User: The target is a DUF6883 domain-containing protein from Cytophagales.

Target sequence: MLFPFAEKAFIDDKKLVGYCLSETHITDKHKARVFKAALGITADNYLILKEAISTAVLIEDATFSGANAQGELYVVDFILTYKARQASIRSAWIIHFGESFPRLVSCYVNE

Starting nanobody, numbered sequentially along the chain: EVQLVESGGGLVQPGGSLRLSCAASGFTISKAAMSWVRQAPGKGLEWIGRIYSEGSTEYNPSLESLVTISRDNSKNTLYLQMNSLRAEDTATYYCARDEIIDEDGGYYVMDYWGQGTTVTVSS

Expert: Every structure and effect on binding described here is computed rather than measured.

User: Would Ile101→Val in the binder disrupt binding to the target?

Expert: No, it greatly enhances predicted binding, and this becomes the working design. In CDR3, either residue makes backbone hydrogen bonds to target Lys31 and Ser106 and rests against target Tyr108. Valine also packs against Ser106. Elsewhere, binder Val109 gains contact with target Leu73 and Val75, while binder Glu58 stops packing against target Ala69. The smaller side chain may let the loop settle closer to the target's strands.

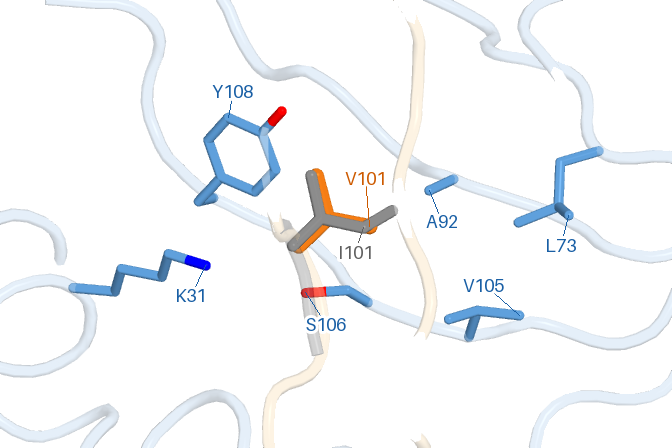
Ile101→Val, with the old side chain gray, the new one orange, and target residues including Lys31, Ser106 and Tyr108 blue. Here and below, any dashes link polar atoms that lie close in one sampled model; the description keeps to bonds found in a majority of the models.

User: Is Val109→Ile bad news for binding?

Expert: No, the prediction is good news, and the swap joins the working design. This CDR3 position touches target Ser65, Leu73 and Val75 before and after. Isoleucine's extra carbon probably fills that largely hydrophobic patch better, although binder Trp113 loses contact with target Phe64.

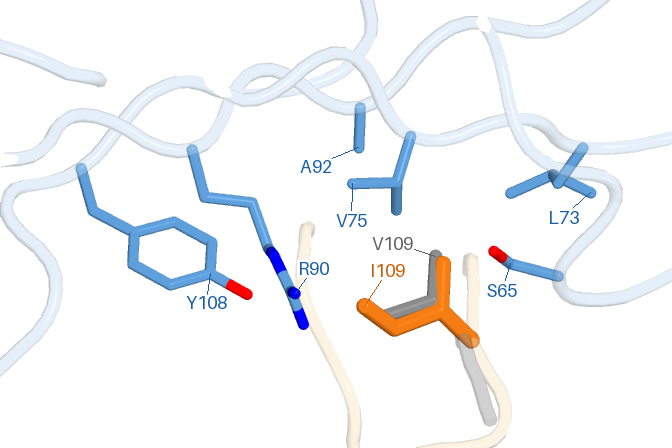
Val109→Ile beside target Ser65, Leu73 and Val75.

User: Consider Asp104→Phe. Does it raise, lower or preserve binding?

Expert: It lowers predicted binding, so Asp104 stays. This CDR3 aspartate hydrogen-bonds to target His25 and lies against Tyr19, whereas phenylalanine finds no stable partner. Neighbouring binder Glu103 also loses a hydrogen bond to target Tyr19. The spot seems to suit a small polar group better than a bulky ring.

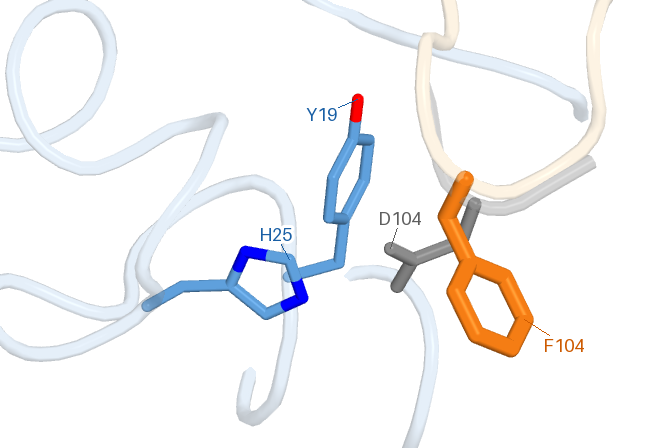
Asp104→Phe with target Tyr19 and His25.

User: Is the Glu58→Asp version a better binder than the working design?

Expert: No, it is predicted to be a poorer one and is set aside. Glu58, in CDR2, hydrogen-bonds to the backbone of Ala69 in a target loop. Aspartate keeps the charge but only grazes that residue, which suggests it is too short to make the bond.

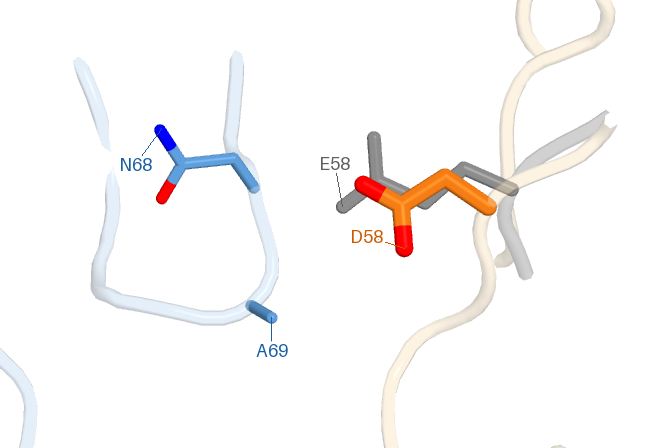
Glu58→Asp near target Asn68 and Ala69.

User: Could Arg50→Val give the binder a tighter hold?

Expert: No, the modelled hold is far looser, and Arg50 remains. This CDR2 arginine donates a hydrogen bond to the backbone of target Ala67, something valine's short nonpolar side chain cannot do. That loss is a plausible cause, but the variant cannot be placed reliably on the target, so its contacts are unknown.

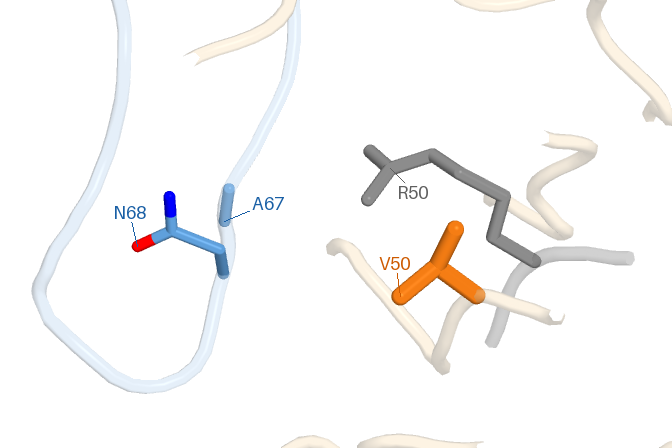
Arg50→Val near target Ala67 and Asn68.

User: Summarise what Glu103→Asp does to binding.

Expert: Predicted binding is essentially unaltered, and the working design keeps Glu103. Both acids at this CDR3 position hydrogen-bond to target Tyr19 and touch Thr27. Aspartate adds a hydrogen bond to Thr27 and avoids a close approach to the like charge of target Asp28. However, binder Val101 and Ile109 lose packing against target Ser106 and Leu73, respectively, so gains and losses may cancel.

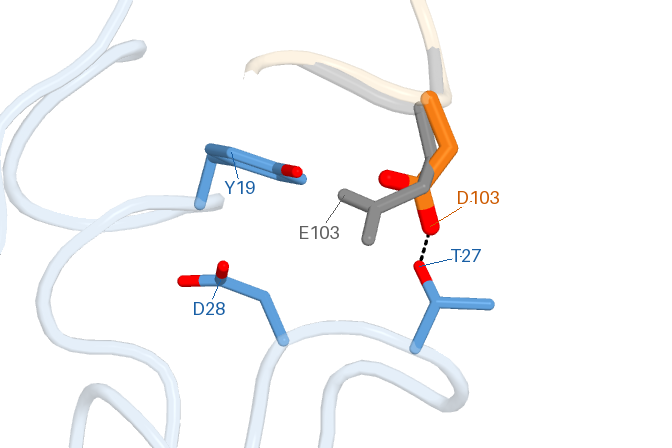
Glu103→Asp with target Tyr19, Thr27 and Asp28.

User: Would Glu58→Leu disrupt binding?

Expert: Yes, computed binding is severely disrupted, and the swap is dropped. The hydrogen bond to the backbone of target Ala69 disappears, and leucine makes no lasting contact in its place. Binder Trp113 regains target Phe64, evidently without making up the loss. Together with the aspartate result, this suggests that position 58 needs both reach and a polar tip.

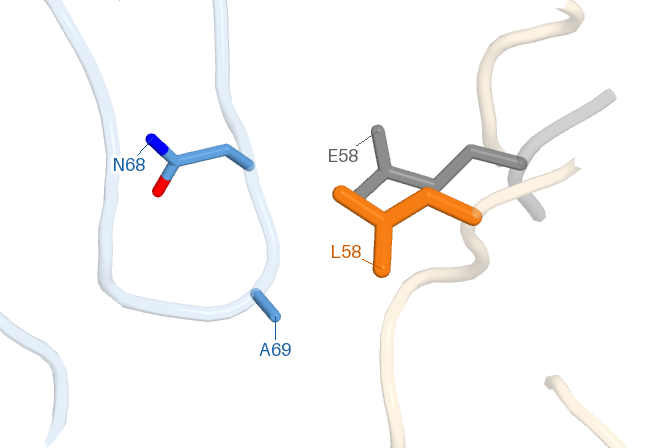
Glu58→Leu beside target Asn68 and Ala69.

User: Is Arg50→Trp bad news for the binder?

Expert: Yes, it is very bad news for predicted binding, so arginine stays. Tryptophan leans on target Asn68 but gives up the hydrogen bond to Ala67, and binder Glu58 loses its bond to target Ala69 too. New contact between binder Trp47 and target Ala69 appears a poor substitute. With both valine and tryptophan faring badly, arginine's long, flexible hydrogen-bond donor is probably what suits this site.

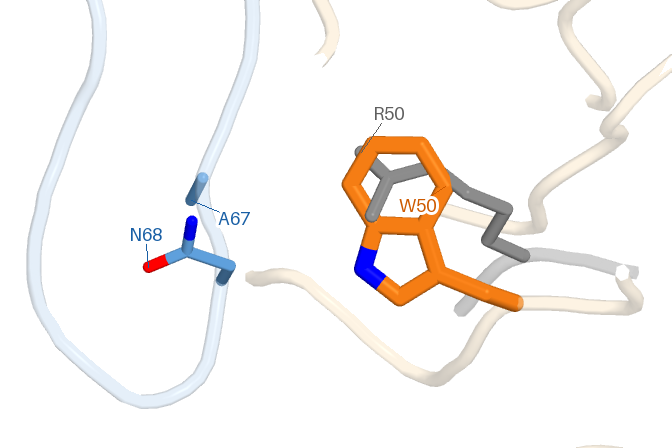
Arg50→Trp beside target Ala67 and Asn68.

User: Consider Tyr107→His. Is binding raised, lowered or preserved?

Expert: It is roughly preserved in the prediction, and Tyr107 is retained. This CDR3 tyrosine hydrogen-bonds to target Gln70 and sits against Leu73, Ile94 and Val105. Histidine keeps only the Leu73 and Val105 contacts. A smaller aromatic ring apparently suffices, and the Gln70 bond looks dispensable.

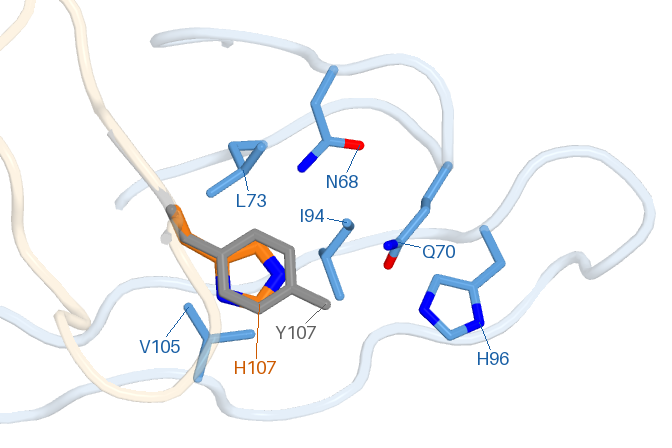
Tyr107→His among target Gln70, Leu73, Ile94 and Val105.

User: Does the Val101→Asn design bind better than the working design?

Expert: No, it is expected to bind far more poorly, so valine is kept. Val101 packs against target Ser106 and Tyr108, with its backbone bonded to Ser106. The asparagine design yields no trustworthy arrangement to compare. Since valine also outperforms isoleucine, the site seems to prefer a side chain that is both compact and nonpolar.

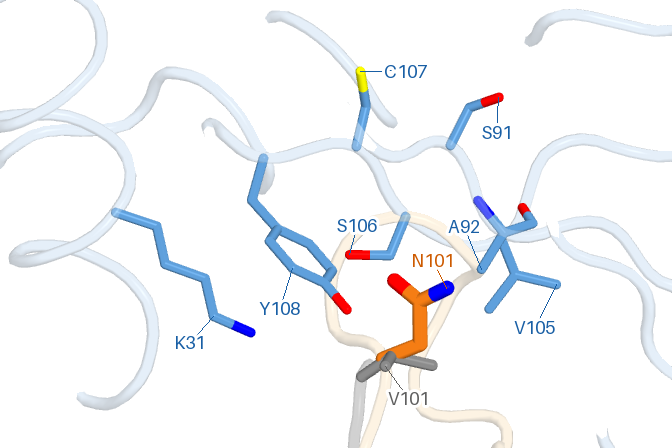
Val101→Asn laid onto the earlier design's pose, with target residues including Lys31, Ser106 and Tyr108.

User: Could Tyr107→Leu tighten the hold on the target?

Expert: No, the predicted hold is looser, and tyrosine stays. Leucine still meets target Ile94 and Val105 but loses Leu73 and the Gln70 bond, while binder Val101 stops packing against target Ser106. Histidine also lacks the Gln70 bond at no clear cost, so the likelier explanation is the absence of a flat ring against Leu73.

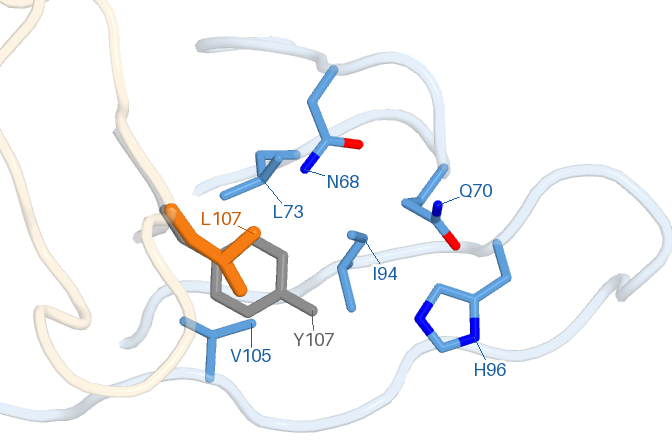
Tyr107→Leu among target Gln70, Leu73, Ile94 and Val105.

User: Summarise the consequence of Tyr108→Gly in the binder.

Expert: Predicted binding is sharply reduced, and the swap is not kept. The binder's Tyr108, in CDR3, only brushes target Ser65, Gly66 and Leu73, and the glycine design has no dependable placement, so the contacts do not explain the drop. The tyrosine may support the loop's shape, which a flexible glycine could loosen.

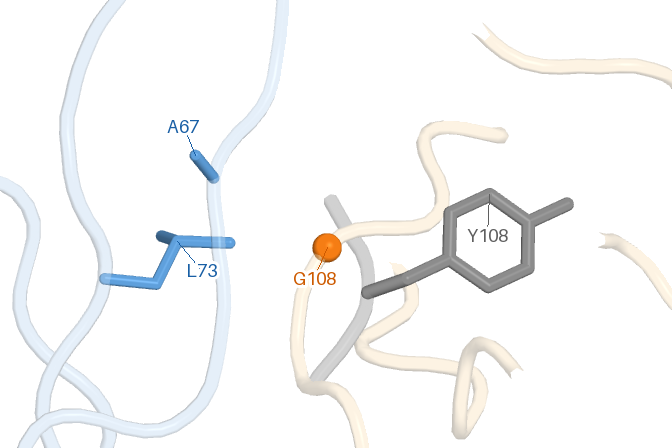
Binder Tyr108→Gly near target Ala67 and Leu73.

User: Would Asp102→Ile disrupt binding?

Expert: Yes, modelled binding is badly disrupted, and Asp102 remains. This CDR3 aspartate forms a salt bridge with Lys15 on a target helix and touches target Val105. Isoleucine contacts target Tyr19, Val105 and Ser106 but cannot pair with the charge. Its binder neighbours Val101 and Glu103 also lose hydrogen bonds to target Ser106 and Tyr19. These polar links seem to matter more than the added packing and the new framework contacts elsewhere.

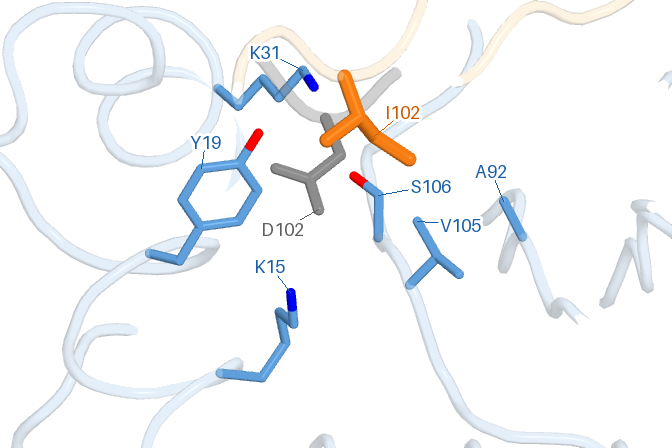
Asp102→Ile with target Lys15, Tyr19, Val105 and Ser106.

User: Is Met110→Ile bad news for binding?

Expert: No, it is good news for predicted binding, and the working design takes it on. Both residues at this CDR3 position make a backbone-to-backbone hydrogen bond with target Ser65 and lie against Ser65 and Gly66. Isoleucine gives up methionine's contact with target Phe64, while framework Trp113 of the binder regains its own. A β-branched side chain may steady the pairing with the target strand and leave room for the tryptophan.

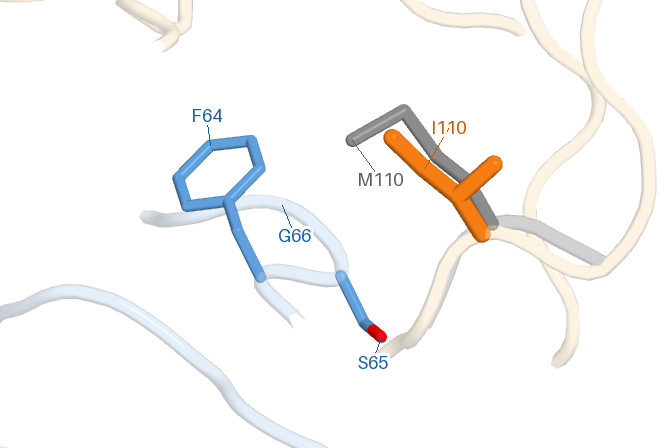
Met110→Ile along target Phe64, Ser65 and Gly66.

User: Consider Asp102→Trp. Does it raise, lower or preserve binding?

Expert: It lowers computed binding greatly, so aspartate is kept. In the working design, Asp102 pairs with target Lys15 and nestles against Tyr19 and Val105. How the tryptophan design would sit is uncertain. Like isoleucine, it removes the negative charge, which again points to the salt bridge, though its bulk may add to the cost.

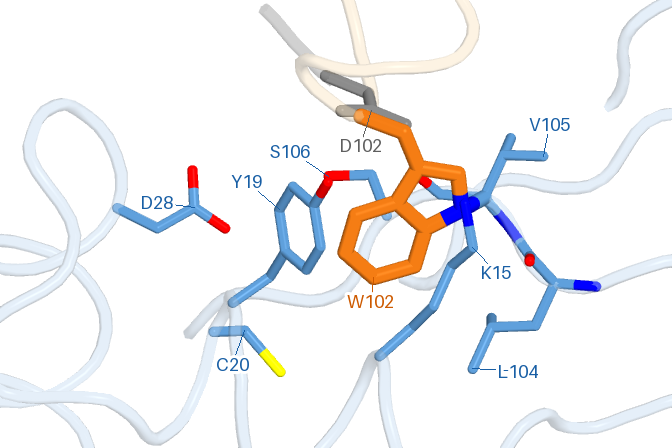
Asp102→Trp with target Lys15, Tyr19 and Val105.

User: Is the Ile109→Pro version a better binder than the working design?

Expert: No, it is predicted to be far poorer, and Ile109 stays. Isoleucine covers target Ser65, Leu73 and Val75, while no convincing bound structure emerges with proline. Its ring may fill that patch poorly and distort the backbone next to binder Ile110, which pairs with the target strand.

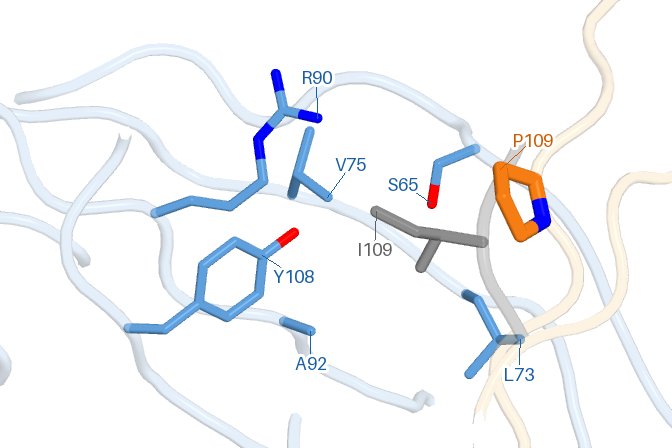
Ile109→Pro beside target Ser65, Leu73 and Val75.

User: Which design ranks best overall?

Expert: Ile101→Val/Val109→Ile/Met110→Ile ranks best, with far better predicted binding than the starting nanobody and a confidently modelled interface.

Its sequence: EVQLVESGGGLVQPGGSLRLSCAASGFTISKAAMSWVRQAPGKGLEWIGRIYSEGSTEYNPSLESLVTISRDNSKNTLYLQMNSLRAEDTATYYCARDEIVDEDGGYYIIDYWGQGTTVTVSS

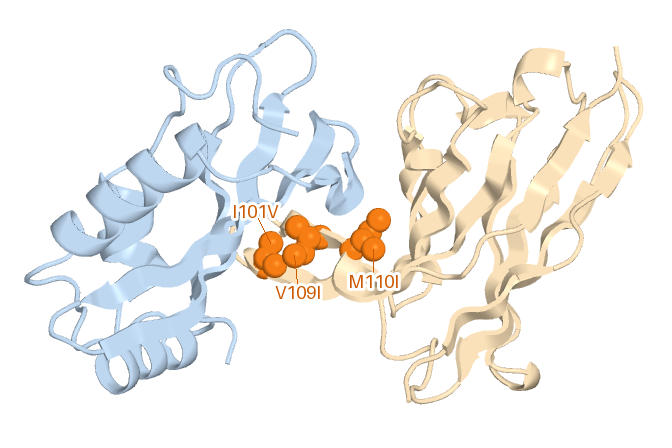
The whole final complex, with the target pale blue, the binder pale orange and the side chains from Ile101→Val/Val109→Ile/Met110→Ile as orange spheres.

User: What does this target want from a binder?

Expert: The predictions favor a CDR3 that lays closely fitted, β-branched hydrophobic residues on the target's strands. That means valine at 101 against target Ser106 and Tyr108, isoleucine at 109 over target Leu73 and Val75, and isoleucine at 110 along target Ser65. Binder position 107 does best with a ring, either tyrosine or histidine. Framework Leu45 and Trp113 of the binder meet target Phe64, and binder Trp47 meets target Ala67 and Asn68, though no swap tests them.

Around that core, the predictions favor specific polar partners: binder Asp102 for target Lys15, Asp104 for target His25, and the long Arg50 and Glu58 for the target backbone at Ala67 and Ala69. Binder position 103 accepts either acid. The changes to avoid in the binder are hydrophobic replacements for those polar partners, a shorter acid at 58, asparagine at 101, leucine at 107, glycine at 108 and proline at 109.